# Mutating a nanobody against bacterial tRNA-specific adenosine deaminase

Target, a bacterial tRNA-specific adenosine deaminase: MDQPLPTHEDWMQMAIALAEEAGNVGEIPVGAVVVNAMGEVLATGQNRKQRDQNPIAHAEMLAIQTACRRLGHWRLNECTLYVTLEPCPMCTGAIIQARLGLLVYGTPDPKTGTIDSVFDLAASAASNHHLQSLGGVCQEQCREQLQDWFAQHRARKKQQSLVS

Starting nanobody: QLQLVESGGGLVQAGGSLRLSCTASGFVLYMGWFRQGPGKEREFVASIMWYSGRTYYADSVKGRFTISRDNAKNTLYLQMNSLKSEDTAVYYCATSDLSPGGYNIRYDFDYWGKGTRVTVSS

The predicted pose of the binder on its target:
């Protein structure tokens, strides 16, 4: 009770571990954690697009779905979502629809990020929710995790082509 | 099927020290130590967020006990110093899989070891 709640960095380290687990089984390494204001974990998620053959099985989508099922309602307005990579348009839309209280993300996604990179979807006319966000938490670690995975993935594909 | 195996318990004089260990067989996100004294309910001792290293302690053990982990060995530790007779208990390590349920990381654990007995003689 007299000890402080986990920091944003503490929670992001949990999301990074989930991302690493996904990366180890061939998924793009993205991890997510949903917590409430009392420091309770409501849900975790990791990328499962390949494993589930499901184009919407992003870390954020899975974490949001699980959190809502646990709460028995769709609003996450008193919750924080931690995710290792800036959300894409799909996940940003889900975050807006869930009325998420705070989004914390690790590394920007210059290609498809819609919080601070390509376009601020939450501030657009298409949004009916004022989303608070904080980017750059454990940014270097999150960025390197993705970069290392993509480099390794390319090397594996090239080696597999040369063998077959 | 996550398994937790504790070791390191034993008999020790008041004022002495012991180090408990707990090896986990799989992926963990946070772990903790609990204890159950004779005729008492199981109580929280300490917990750690596995990857960040942030720790939490019960007031009764702050300054005397230190929780730590070795990620490479997937092993949780509890260094117990300045032991008192009231520390006599079976000590359990614990974790949670976090599958479909939110948990308070200080109180809500799903998987438990069999425990290791610590007896502090006065």
């Amino acid at each position: 009770m007299d000890q402080p709640l986990p920091t944003h960095e503490d929670w992001m380290q949990m999301a990074i571990a989930l991302a690493e687990e996904a990366g180890n089984v061939g998924e793009i390494p993205v991890g997510a954690v949903v917590v409430n204001a009392m420091g309770e974990v409501l849900a975790t998620g990791q990328n499962r697009k390949q494993r589930d053959q499901n184009p919407i099985a992003h870390a954020e989508m899975l974490a949001i779905q699980t959190a809502c099922r646990r709460l028995g309602h769709w609003r996450l307005n008193e919750c924080t979502l931690y995710v290792t990579l800036e959300p894409c348009p799909m996940c940003t839309g889900a975050i807006i629809q869930a009325r998420l209280g705070l989004l914390v993300y690790g590394t920007p996604d210059p290609k498809t990020g819609t919080i601070d990179s390509v376009f601020d979807l939450a501030a657009s006319a298409a949004s009916n929710h004022h989303l608070q966000s904080l980017g750059g938490v454990c940014q270097e670690q999150c960025r390197e995790q993705l970069q290392d995975w993509f480099a390794q993935h390319r090397a594996r594909k090239k080696q597999q082509s040369l063998v077959s | 099927q996550l398994q937790l195996v504790e070791s390191g318990g034993g008999l020790v004089q008041a004022g002495g020290s012991l180090r408990l260990s707990c090896t986990a067989s799989g992926f963990v996100l946070y772990m903790g130590w609990f204890r159950q004294g004779p005729g008492k309910e199981r109580e929280f001792v300490a917990s750690i967020m596995w990857y960040s290293g942030r720790t939490y302690y019960a007031d009764s053990v702050k300054g005397r006990f230190t929780i730590s982990r070795d990620n490479a060995k997937n092993t949780l530790y509890l260094q117990m110093n300045s032991l008192k007779s009231e520390d006599t208990a079976v000590y359990y390590c614990a974790t949670s899989d976090l599958s479909p349920g939110g948990y308070n990381i200080r109180y809500d654990f799903d998987y438990w070891g069999k425990g290791t007995r610590v007896t502090v003689s006065s």

The nanobody covers the target's N-terminal loop, the helix bearing Asp10 to Glu21, and a strand around Val41. Numbering is sequential along each chain, not by an antibody scheme. All structures and binding outcomes here are predicted rather than measured.

Each variant mutates the parent sequence, meaning the best nanobody so far.

## L29D/R54G

Binder Leu29 touches target Met14 and Leu18, while binder Arg54 forms a salt bridge with target Asp10. Does L29D/R54G give the target a stronger predicted partner?

Result: No, a far weaker one, with no reliable pose. Burying a carboxylate against hydrophobic residues may contribute.

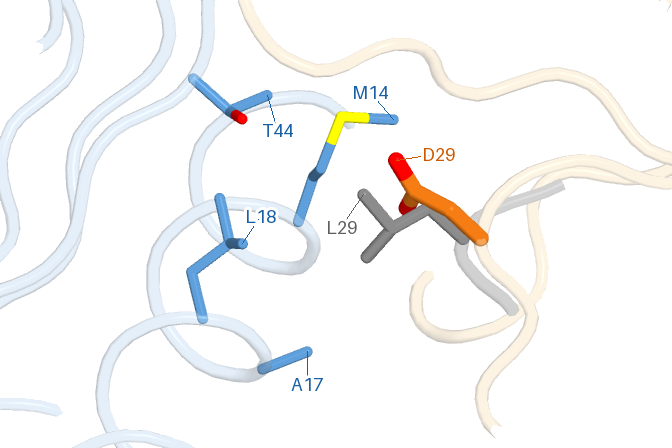
L29D on the parent's pose, with the old side chain gray, the new orange, and target residues, including Met14 and Leu18, blue. These views use one predicted model apiece and draw its polar contacts as dashes; only those that persist from model to model count as bonds in the text.

## M49G/R54I

Binder Met49 and Arg54 both contact target Pro6 and Asp10, and the methionine also reaches target Trp11. Does M49G/R54I raise predicted binding?

Result: It lowers it sharply, leaving placement uncertain. Lost packing and charge pairing may go uncompensated here.

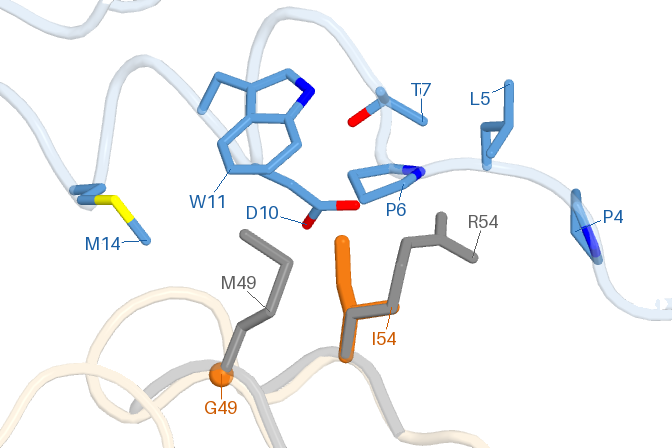
M49G/R54I on the parent's pose, near target Pro6, Asp10 and Trp11.

## S99R/G102I

Binder Ser99 has no stable contact, and Gly102 grazes target Val41, Leu42 and Arg70. Is S99R/G102I predicted to be the better binder?

Result: Yes, far better, and it becomes the parent. Arg99's backbone hydrogen-bonds to target Arg70, and Ile102 rests against target Glu40 and Leu42, although binder Leu98 loses its strand packing. Either new contact could explain the gain.

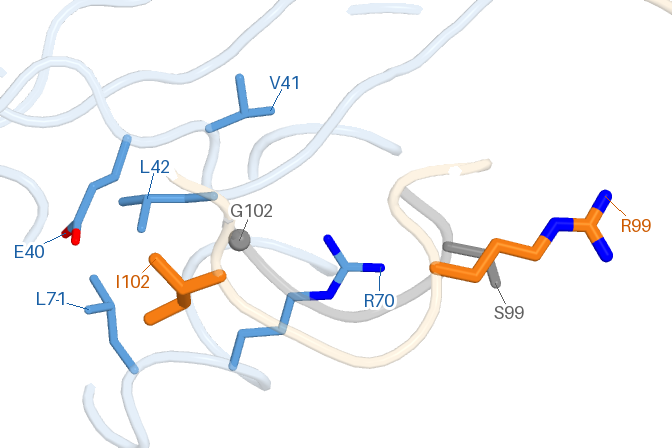
S99R/G102I beside target Glu40, Leu42 and Arg70.

## Y56R/R106F

Binder Tyr56 hydrogen-bonds to the target's Pro4 backbone, while binder Arg106 skims target Gln3 and Leu5. Should we expect Y56R/R106F to keep, gain or lose binding?

Result: A large loss is likely. No dependable pose emerges, perhaps because arginine fits this loop less well than an aromatic ring.

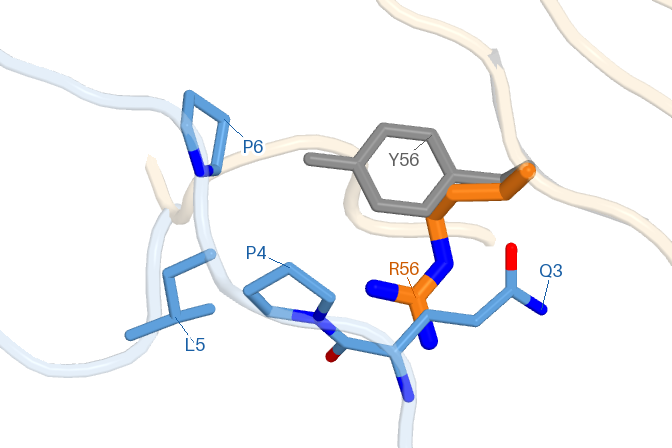
Y56R on the parent's pose, along target Gln3 to Pro6.

## L98I/R99I

The backbones of binder Leu98 and Arg99 hydrogen-bond to target Arg70. Does L98I/R99I leave predicted affinity intact?

Result: No, it drops steeply, and the pose is uncertain. Adjacent beta-branched residues may distort the backbone that makes those bonds.

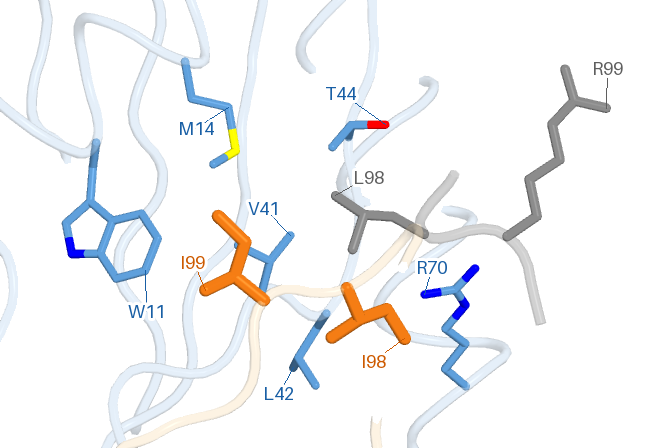
L98I/R99I with target Val41, Thr44 and Arg70.

## M49D/S52Y

Binder Met49 lies against target Asp10, to which binder Ser52 hydrogen-bonds. Does M49D/S52Y make a stronger predicted partner?

Result: No, a much weaker one, without a trustworthy pose. Aspartate may repel target Asp10, and tyrosine may crowd it.

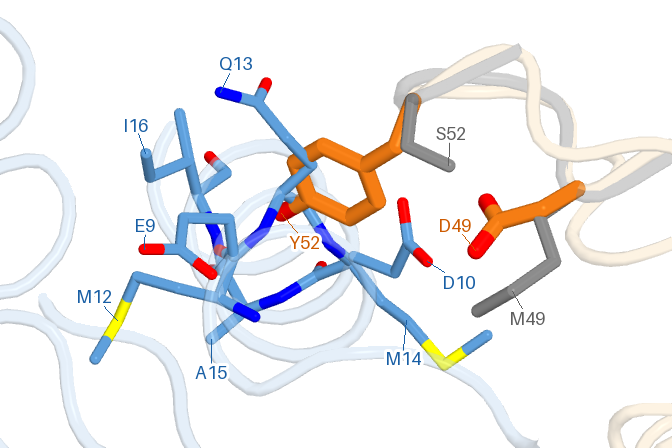
M49D/S52Y on the parent's pose, near target Asp10 and Gln13.

## Y51L/R99Q

Binder Tyr51 covers target Gln13 and Ala17, and binder Arg99 bonds through its backbone to target Arg70. Does Y51L/R99Q raise modelled binding?

Result: It lowers it greatly, with no convincing placement. Glutamine could offer the same backbone bond, so the missing ring is a plausible, unproven cause.

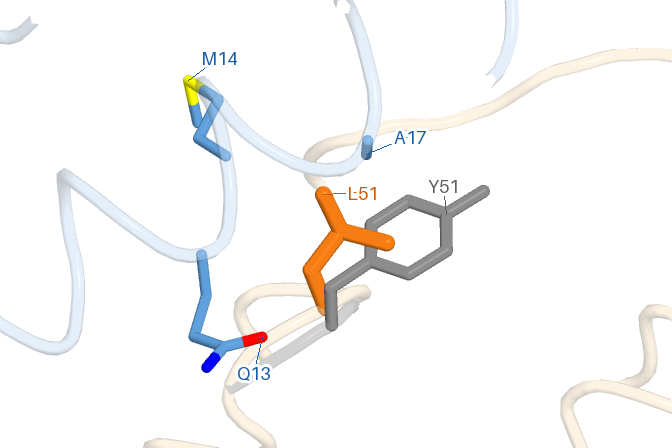
Y51L on the parent's pose, by target Gln13, Met14 and Ala17.

## M49K/Y56Q

Binder Met49 and Tyr56 both lean on target Pro6. Is M49K/Y56Q predicted to bind better?

Result: No, far worse, and its contacts cannot be reliably assigned. Charged and polar replacements probably suit the proline's nonpolar surface poorly.

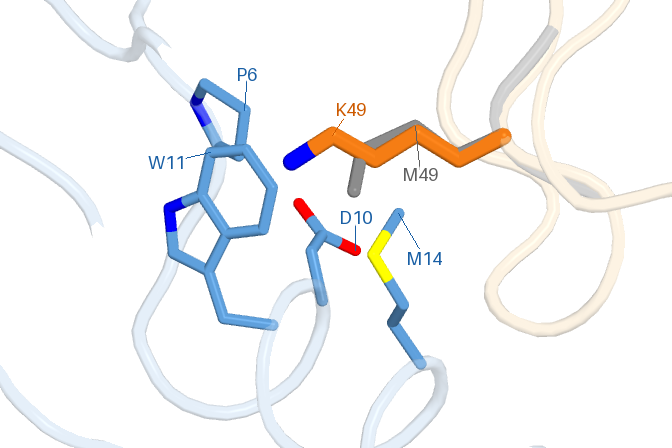
M49K on the parent's pose, near target Pro6 and Trp11.

## M49V/S52L

Binder Met49 reaches target Trp11, and binder Ser52 hydrogen-bonds to target Asp10. Is M49V/S52L expected to keep, gain or lose binding?

Result: It is likely to lose heavily, with no settled pose. Valine's shorter reach and leucine's lack of a hydroxyl could both matter.

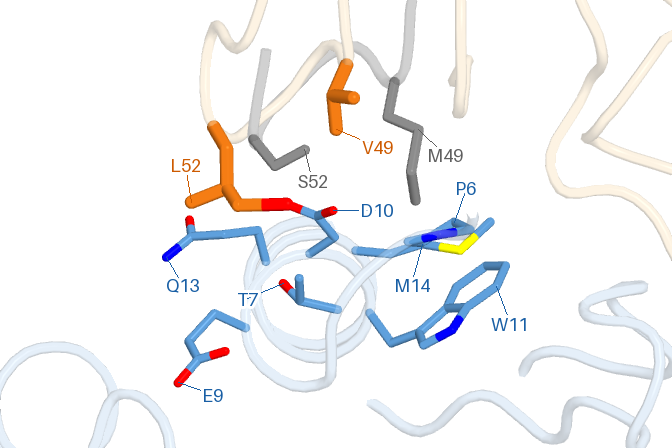
M49V/S52L beside target Asp10, Trp11 and Gln13.

## P100G/Y103T

Binder Pro100 brushes target Arg70, and binder Tyr103 shares a backbone hydrogen bond with target Val41. Does P100G/Y103T leave predicted affinity unchanged?

Result: No, it increases, and this variant becomes the parent. Both contacts persist, so they do not explain the gain.

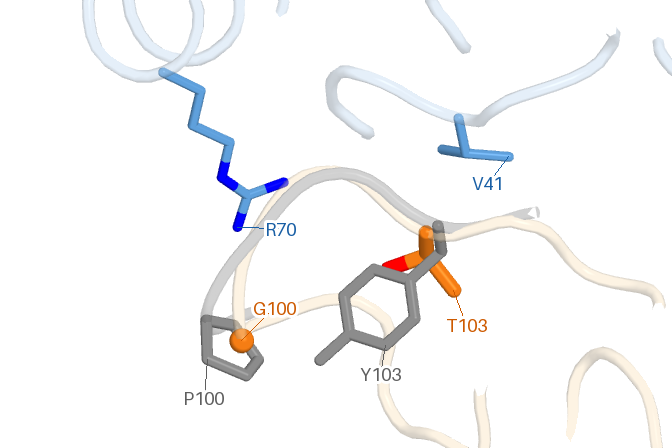
P100G/Y103T with target Val41 and Arg70.

## S52H/G101E

Binder Ser52 hydrogen-bonds to target Asp10, and the binder's Gly101 backbone to target Arg70. Does S52H/G101E give a stronger predicted partner?

Result: No, a far weaker one. The nanobody shifts, with His52 against target Pro6, Asp10 and Trp11, and Glu101 making no lasting contact. Both hydrogen bonds vanish, suggesting these positions suit small residues.

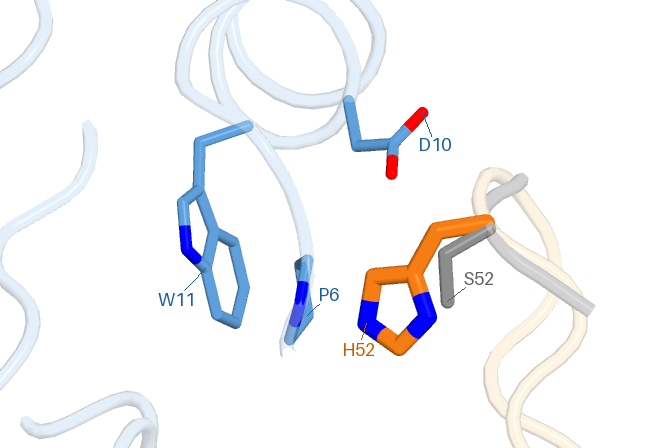
S52H near target Pro6, Asp10 and Trp11, with the parent laid onto the new pose.

## Y56P/I105M

Binder Tyr56 contacts target Gln3 and Pro4, while binder Ile105 meets target Trp11. Does Y56P/I105M preserve computed affinity?

Result: No, it falls sharply, leaving the pose in doubt. Proline cannot replace tyrosine's hydrogen bond and may bend the backbone, though methionine could also contribute.

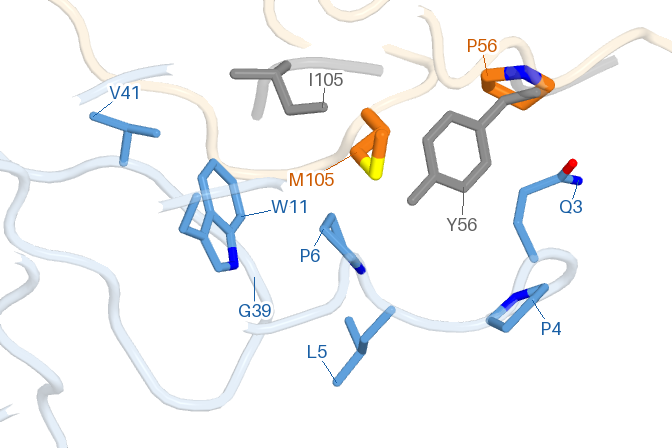
Y56P/I105M with target Gln3, Pro4 and Trp11.

## M49T/R54N

Binder Met49 and Arg54 sit against target Pro6 and Asp10, the arginine forming a salt bridge. Is M49T/R54N predicted to be the better binder?

Result: No, it is comparable, and the parent stays. The pose shifts, both new residues touch target Pro4, and binder Phe27 gains target Gln13 and Met14. This repacking may offset the lost contacts.

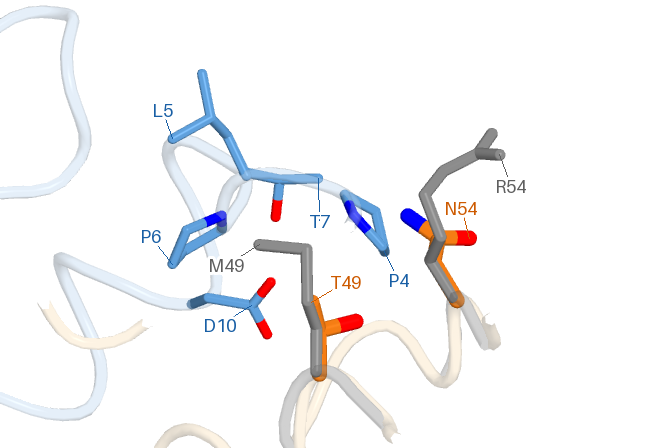
M49T/R54N near target Pro4, Pro6 and Asp10, with the parent laid onto the new pose.

## Y56M/T103S

Binder Tyr56 and Thr103 hydrogen-bond to the backbones of target Pro4 and Val41, respectively. Should Y56M/T103S keep, gain or lose binding?

Result: It is expected to lose binding. Ser103 retains its bond, whereas Met56 touches only target Gln3, so the lost tyrosine bond is the likelier cause.

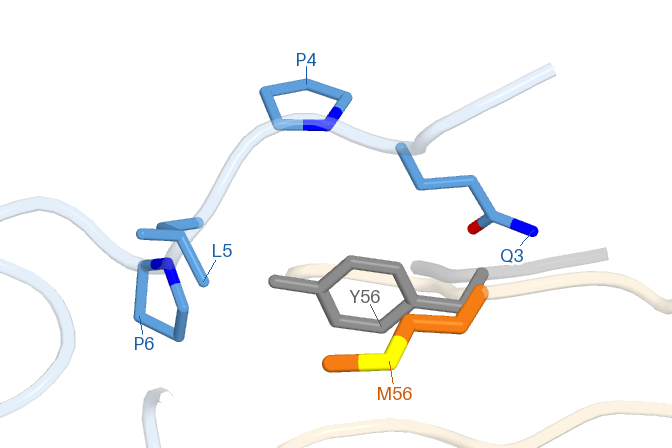
Y56M along target Gln3 to Pro6.

## T103Y/Y107K

Binder Thr103 pairs backbones with target Val41, and binder Tyr107 has no consistent contact. Does T103Y/Y107K leave predicted affinity unchanged?

Result: No, it rises, and both mutations are kept. The restored Tyr103 holds the same bond and Lys107 makes no stable contact, leaving the gain unexplained.

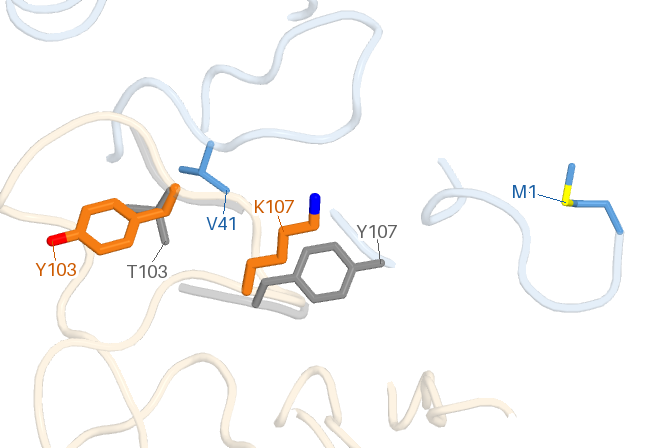
T103Y/Y107K with target Met1 and Val41.

## What the target wants

The best design carries S99R/P100G/G102I/Y107K and is predicted to bind far better than the start: QLQLVESGGGLVQAGGSLRLSCTASGFVLYMGWFRQGPGKEREFVASIMWYSGRTYYADSVKGRFTISRDNAKNTLYLQMNSLKSEDTAVYYCATSDLRGGIYNIRKDFDYWGKGTRVTVSS

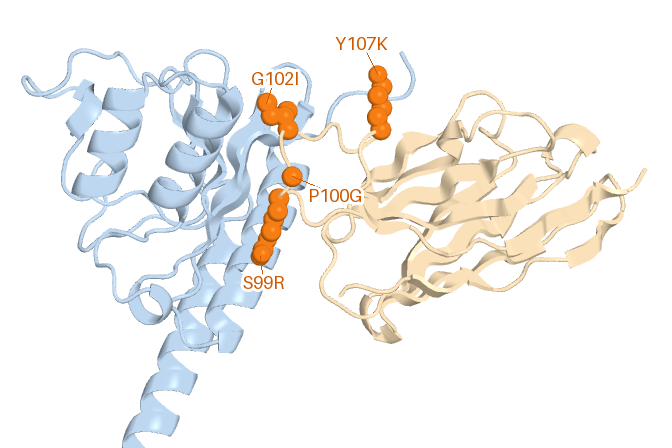
The final complex, with the target pale blue, the binder pale orange and side chains differing from the start as orange spheres.

The predictions favor hydrophobic or aromatic cover for the target helix, supplied by binder Phe27, Leu29, Met49, Tyr51 and Ile105. They also favor small, polar Ser52 beside target Asp10, and Tyr56 bonding to the target's Pro4 backbone. Binder Met49 and Arg54 suit this region, although a threonine and asparagine pair does comparably in a shifted pose.

In the binder's long loop, the favored arrangement places hydrophobic Ile102 on target Leu42, with backbone bonds from positions 98, 99 and 101 to target Arg70 and from 103 to target Val41.

Mutations always come in pairs here, so individual effects are inferred. With that caution, the predictions argue against charge at binder positions 29 and 49, bulk at 52 and 101, beta-branching at 98 and 99, and replacing Tyr51 or Tyr56.